Engineer: A helical tryptophan, among leucines, isoleucines and phenylalanines, marks this site on a DUF6922 domain-containing protein from an unclassified Sediminibacterium.

Target: MSALVKYTVADFSDHLFWDFDRNKISLDQPQAQVVQRVLEYGLLKDWIVLTHLYPFQTILLTAMHLRTLDPKAMAFLINISGVSKEDFRCYTTIQSTHPHWSF

Starting nanobody: QVQLVESGGGLVQAGGSLRLSCAASGFLSSNNLMGWYRQAPGKEREFVAAILNIGGNTYYADSVKGRFTISRDNAKNTVYLQMNSLKPEDTAVYYCAVLNFGGTPNGRGDTYWGQGTQVTVSS

Analyst: All structures and binding effects here come from computation, not experiment. Numbering is sequential along each chain, rather than by an antibody scheme.

Engineer: The first round swaps the binder's Leu99 to Lys and Thr111 to Ser, both in the CDR3 loop.

Analyst: The pair is predicted to bind much more weakly. Leu99 rests against the target's Asn79, while Thr111 makes no lasting contact. The variant has no reliable pose, but burying lysine's charge may be costly.

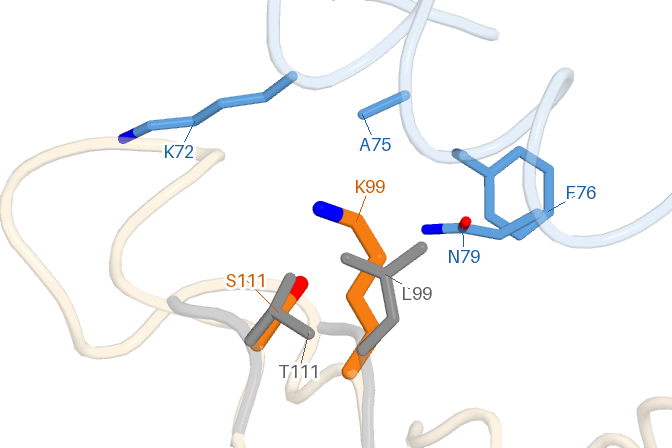
Leu99 to Lys and Thr111 to Ser, overlaid on the earlier pose near target Phe76 and Asn79, with old side chains gray, new ones orange and target residues blue. Each close-up shows one of several predicted models, with close polar atoms joined by dashes; the discussion ignores those that don't recur across predictions.

Engineer: What about Tyr59 to Asn, in CDR2?

Analyst: That is expected to hurt badly. Tyr59 hydrogen-bonds to the target's Trp47 and lies against Phe56 and Ile80. Asparagine is probably too short for both jobs, and no convincing pose emerges.

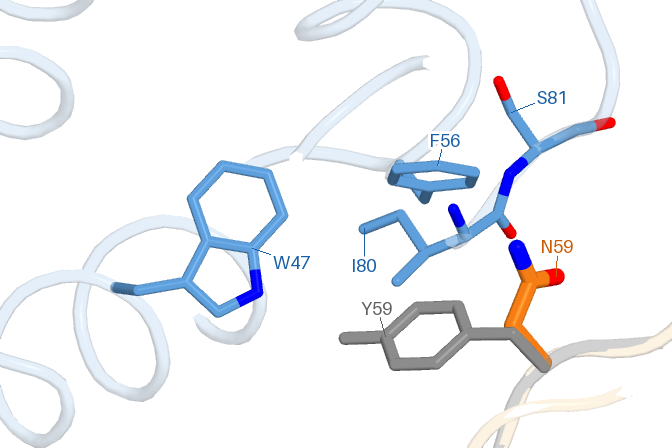
Tyr59 to Asn, overlaid near target Trp47, Phe56 and Ile80.

Engineer: And Ile54 to His, in the same loop?

Analyst: It is expected to be a far weaker binder. Ile54 covers the target's Leu44 and Ile48, greasy side chains that likely suit a polar ring poorly. The variant's placement is uncertain.

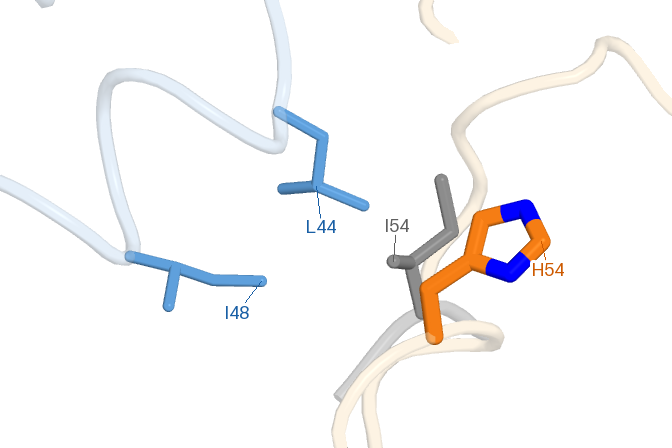
Ile54 to His, overlaid near target Leu44 and Ile48.

Engineer: Suppose Tyr59 to Trp comes with Phe101 to Leu, in CDR3.

Analyst: Predicted binding is much weaker, with no dependable pose. Phe101 nestles among the target's Leu43, Leu44, Trp47 and Phe76. Leucine may underfill that space, while tryptophan lacks Tyr59's hydroxyl; either could be responsible.

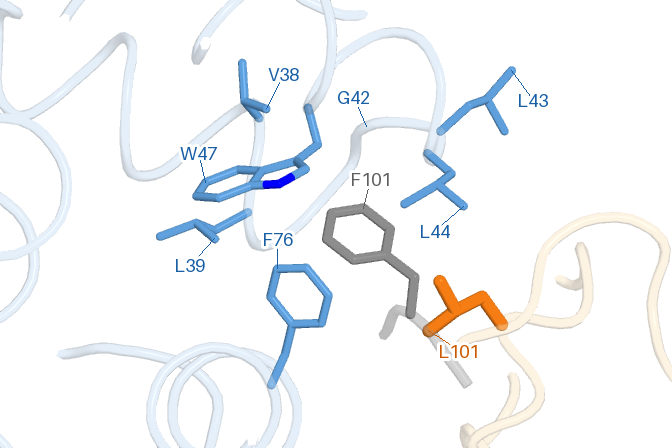
Phe101 to Leu, overlaid near target Leu43, Leu44, Trp47 and Phe76.

Engineer: How do Ala50 to Pro in CDR2 and Gly103 to Ser in CDR3 fare?

Analyst: Together they are expected to hurt. Ala50 grazes the target's Ile80, and Gly103 bonds backbone to backbone with its Tyr41 and Gly42. Proline might distort the binder's strand, but without a trustworthy pose the cause stays open.

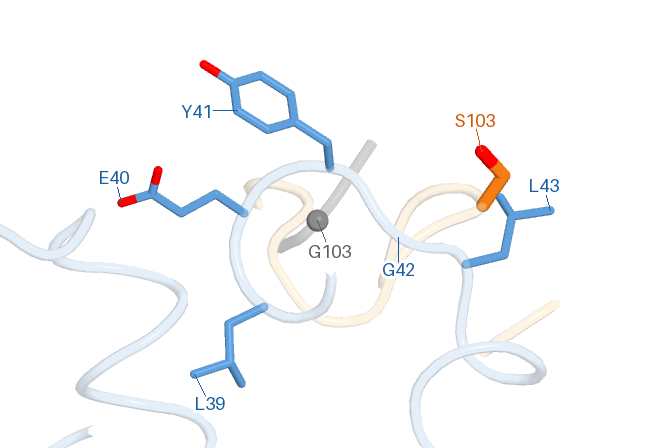
Gly103 to Ser, overlaid near target Tyr41 and Gly42.

Engineer: Now Leu52 to Tyr and Ile54 to Tyr in CDR2, plus Gly103 to Leu.

Analyst: This variant is predicted to bind far more weakly. Leu52 and Ile54 share the target's Leu44 and Ile48, where two rings may be too bulky. No firm pose appears, and Leu103 could also contribute.

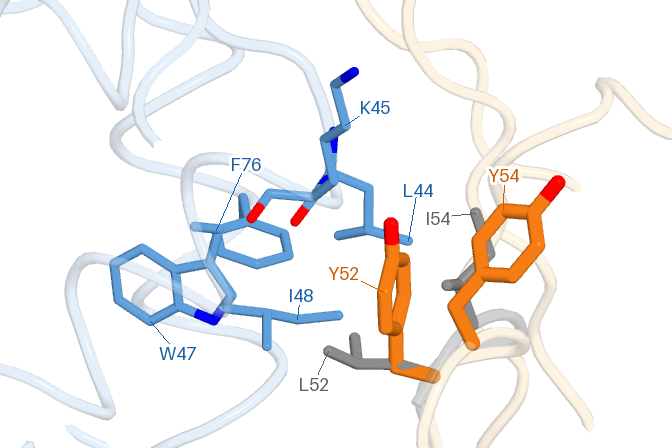
Leu52 to Tyr and Ile54 to Tyr, overlaid near target Leu44 and Ile48.

Engineer: What does Leu52 to Thr do?

Analyst: It is predicted to bind more tightly, and becomes the current lead. Thr52 keeps the target's Leu44 but gives up Ile48, and the pose shifts. The binder's Asn31 and Arg108 gain hydrogen bonds to the target backbone at Leu44 and Leu39 respectively, and Ile54 reaches the target's Lys45. The smaller side chain may permit this reseating.

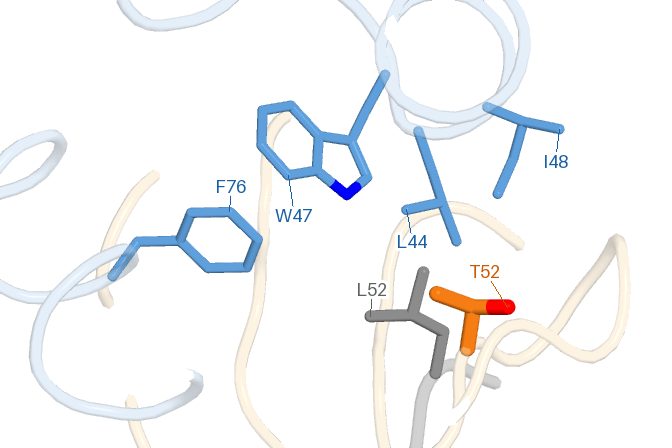
Leu52 to Thr, beside target Leu44 and Ile48.

Engineer: Then Gly109 to Leu, in CDR3?

Analyst: That is expected to hurt severely. Gly109 only brushes the target's Lys72, and the variant finds no reliable pose. The contacts don't explain the loss.

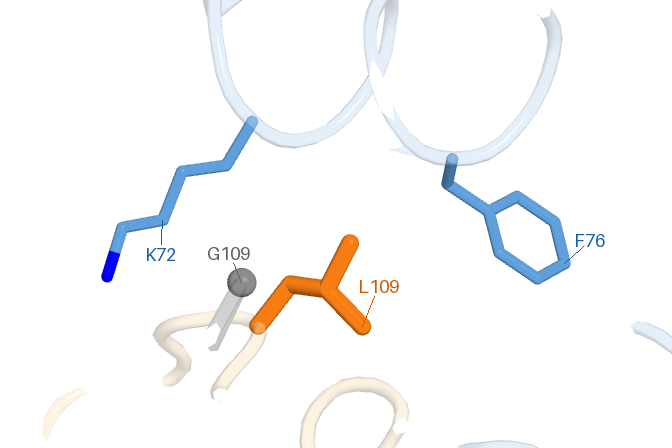
Gly109 to Leu, beside target Lys72 and Phe76.

Engineer: Take Ser30 to Tyr in CDR1, with Asn57 to Ser in CDR2.

Analyst: Expect a much weaker binder. Ser30 skims the target's Leu44, and Asn57 hydrogen-bonds to its Thr51. Tyrosine might crowd the edge, but with no credible pose neither swap can be singled out.

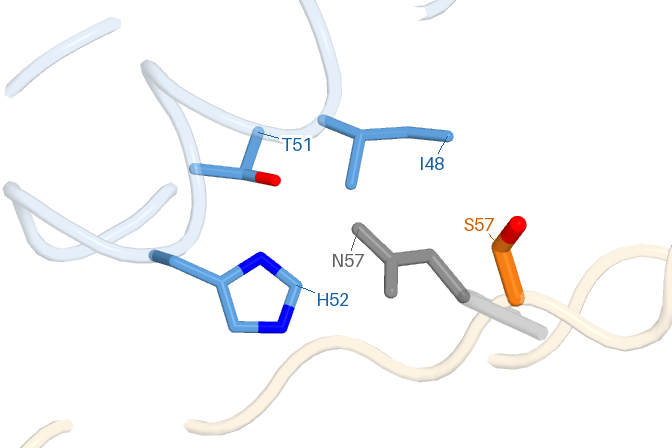
Asn57 to Ser, beside target Ile48, Thr51 and His52.

Engineer: What about Asn31 to Gly in CDR1, Tyr59 to Lys and Leu99 to Ile?

Analyst: The trio is predicted to bind far more weakly, with no settled pose. Glycine removes the side chain that meets the target's Leu44, and lysine puts a charge where Tyr59's ring meets Phe56 and Ile80. Both are plausible costs. Leu99 has only glancing contacts to lose.

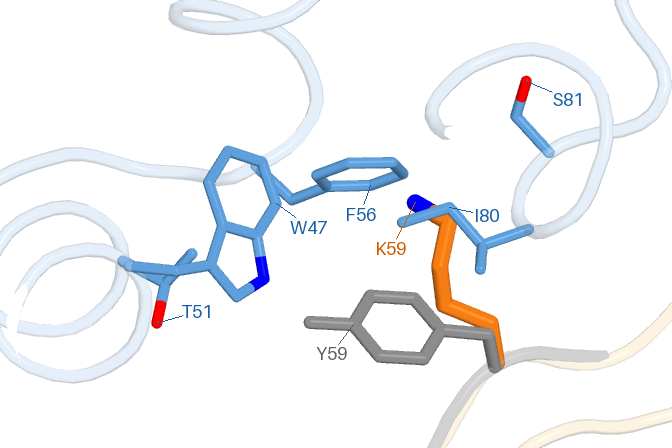
Tyr59 to Lys, overlaid near target Trp47, Phe56 and Ile80.

Engineer: Next come Thr52 to Ile, Leu99 to Phe and, also in CDR3, Gly102 to Pro.

Analyst: This is expected to be a stronger binder, and all three carry into the current lead. Ile52 still touches the target's Leu44. Phe99 covers the target's Phe76, Asn79 and Ile80, and Pro102 meets Lys72, Ala73 and Phe76, where their predecessors made only faint contact. The extra packing, perhaps with a stiffer loop, seems to outweigh losing the contacts gained with Thr52, though the swaps can't be credited separately.

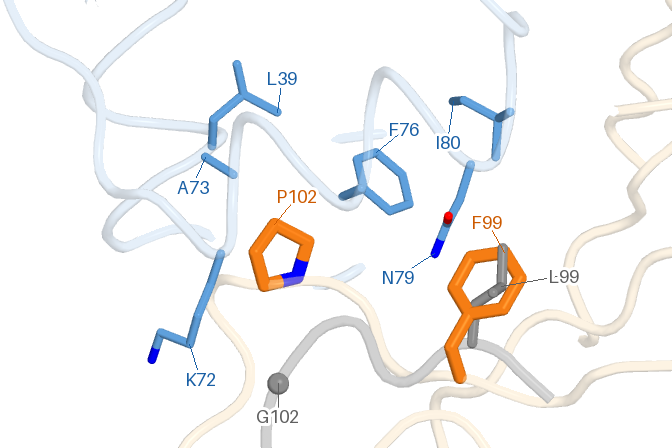
Gly102 to Pro and Leu99 to Phe near target Lys72, Phe76 and Asn79, with the old binder overlaid on the new pose.

Engineer: And Ile52 to Trp, Tyr59 to Val and Arg108 to Glu in CDR3?

Analyst: They are expected to hurt greatly, and no pose is dependable. Tryptophan may crowd the target's Leu44, valine cannot make Tyr59's hydrogen bond, and glutamate may disturb Arg108's packing against the target's Lys72.

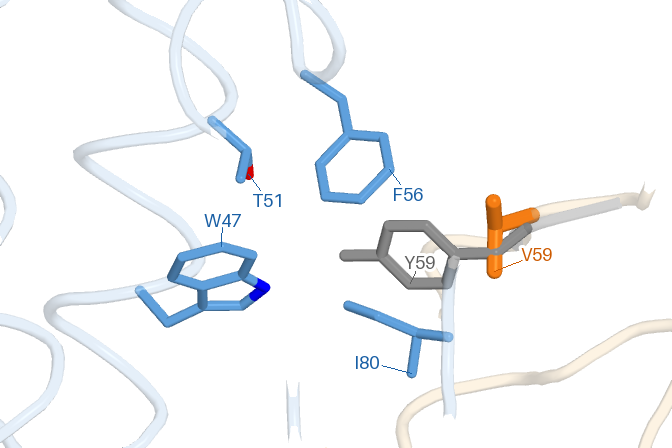
Tyr59 to Val, overlaid near target Trp47, Phe56 and Ile80.

Engineer: How about Ile52 to Tyr with Phe101 to Tyr?

Analyst: Binding is predicted to be much weaker, and the pose is unresolved. Phe101 now also touches the target's Val38, Leu39 and Gly42, in a largely nonpolar pocket where a hydroxyl may lack a partner. A ring at binder position 52 is equally suspect.

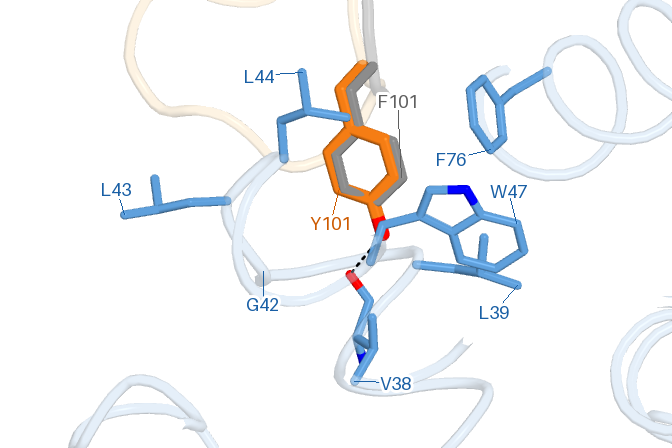
Phe101 to Tyr, among target Val38, Leu39, Leu43, Trp47 and Phe76.

Engineer: Consider Leu33 to Val in CDR1 and Pro102 to Phe.

Analyst: The pair is predicted to bind more weakly. Val33 scarcely reaches the target's Phe76, which Leu33 presses against. Of proline's partners, Phe102 keeps only Lys72, and Phe101 loses the target's Val38 and Gly42. Looser packing is the likely cost.

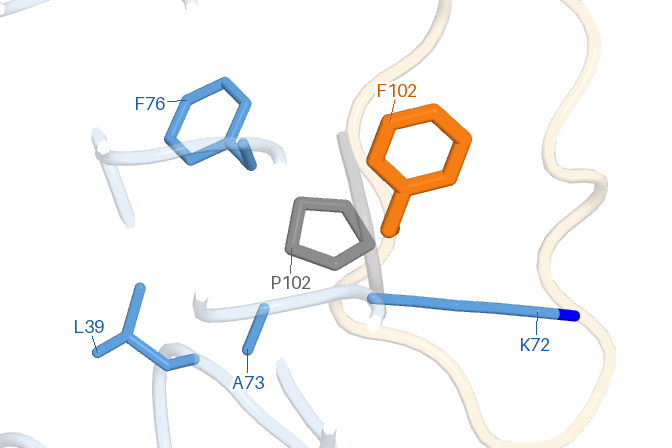
Pro102 to Phe, beside target Lys72, Ala73 and Phe76.

Engineer: What does Gly103 to Val do?

Analyst: Predicted binding is about unchanged, so the current lead stays. Valine turns glycine's light touch on the target's Glu40 and Tyr41 into packing, but Phe101 loses the target's Gly42. The effects may cancel.

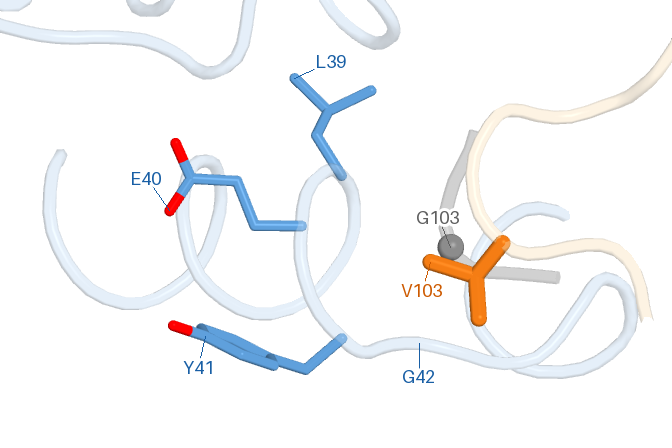
Gly103 to Val, beside target Glu40, Tyr41 and Gly42.

Engineer: And Asn57 to Gly with Gly109 to Leu?

Analyst: They are expected to help, and both join the current lead. Gly57 gives up the hydrogen bond to the target's Thr51, while Leu109 lies against Lys72, Ala75 and Phe76, which glycine leaves untouched. Leu109 alone is predicted to hurt the earlier design, so its value seems to depend on context, perhaps Gly57 or the reshaped CDR3.

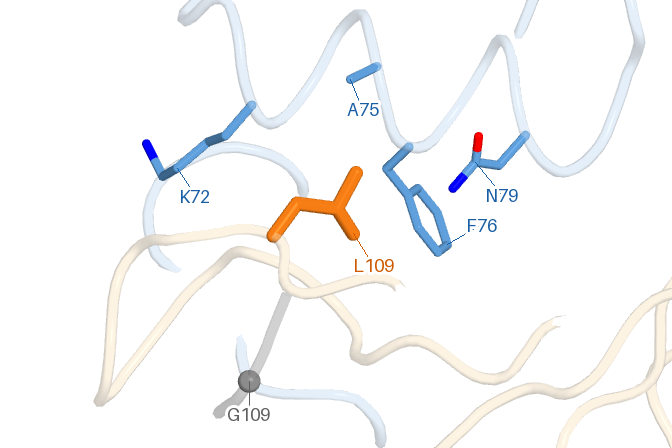
Gly109 to Leu near target Lys72, Ala75 and Phe76, with the old binder overlaid on the new pose.

Engineer: What about Tyr59 to Val with Gly103 to His?

Analyst: That is expected to be a far weaker binder. Val59 touches the target's Phe56 and Ser81 but loses Ile80 and the bond to Trp47. The binder's Asn31 slips off Leu44, and its framework Tyr37 and Phe47 stop packing against Asn79. His103 hydrogen-bonds to the target backbone at Leu39 and Glu40, and Ile52 reaches Phe56, apparently without compensating.

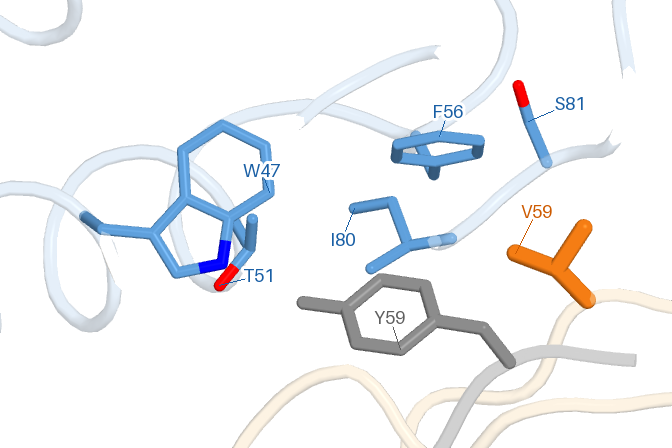
Tyr59 to Val, beside target Trp47, Phe56, Ile80 and Ser81.

Engineer: Which design comes out best?

Analyst: The one carrying Ile52, Gly57, Phe99, Pro102 and Leu109. It is predicted to bind much more tightly than the start, with a confidently modelled interface.

Final nanobody: QVQLVESGGGLVQAGGSLRLSCAASGFLSSNNLMGWYRQAPGKEREFVAAIINIGGGTYYADSVKGRFTISRDNAKNTVYLQMNSLKPEDTAVYYCAVFNFPGTPNGRLDTYWGQGTQVTVSS

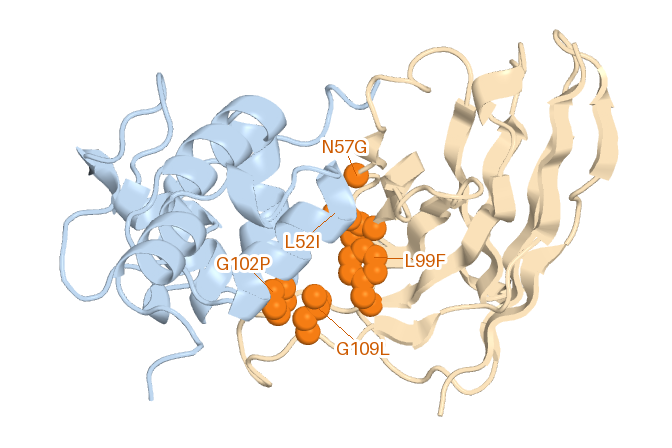
The final complex, target pale blue and binder pale orange, with side chains that differ from the start as orange spheres.

Engineer: So what does this target want?

Analyst: The predictions favor broad nonpolar coverage with a few hydrogen bonds. The binder's Tyr59 supplies a ring and a bond to the target's Trp47, while Phe101 fills the neighboring pocket. Leu33, Phe99, Pro102 and, in this setting, Leu109 surround the target's Phe76. Its Leu44 suits compact side chains at binder position 52 and isoleucine at 54. Framework Tyr37 and Phe47 hold the target's Asn79, and the binder's Thr104 bonds to the target backbone at Tyr41 and Gly42.

The predictions argue against replacing Tyr59 or Phe101, placing rings at 52 or 54, or putting a charge at 99, although most of that evidence comes from combined swaps.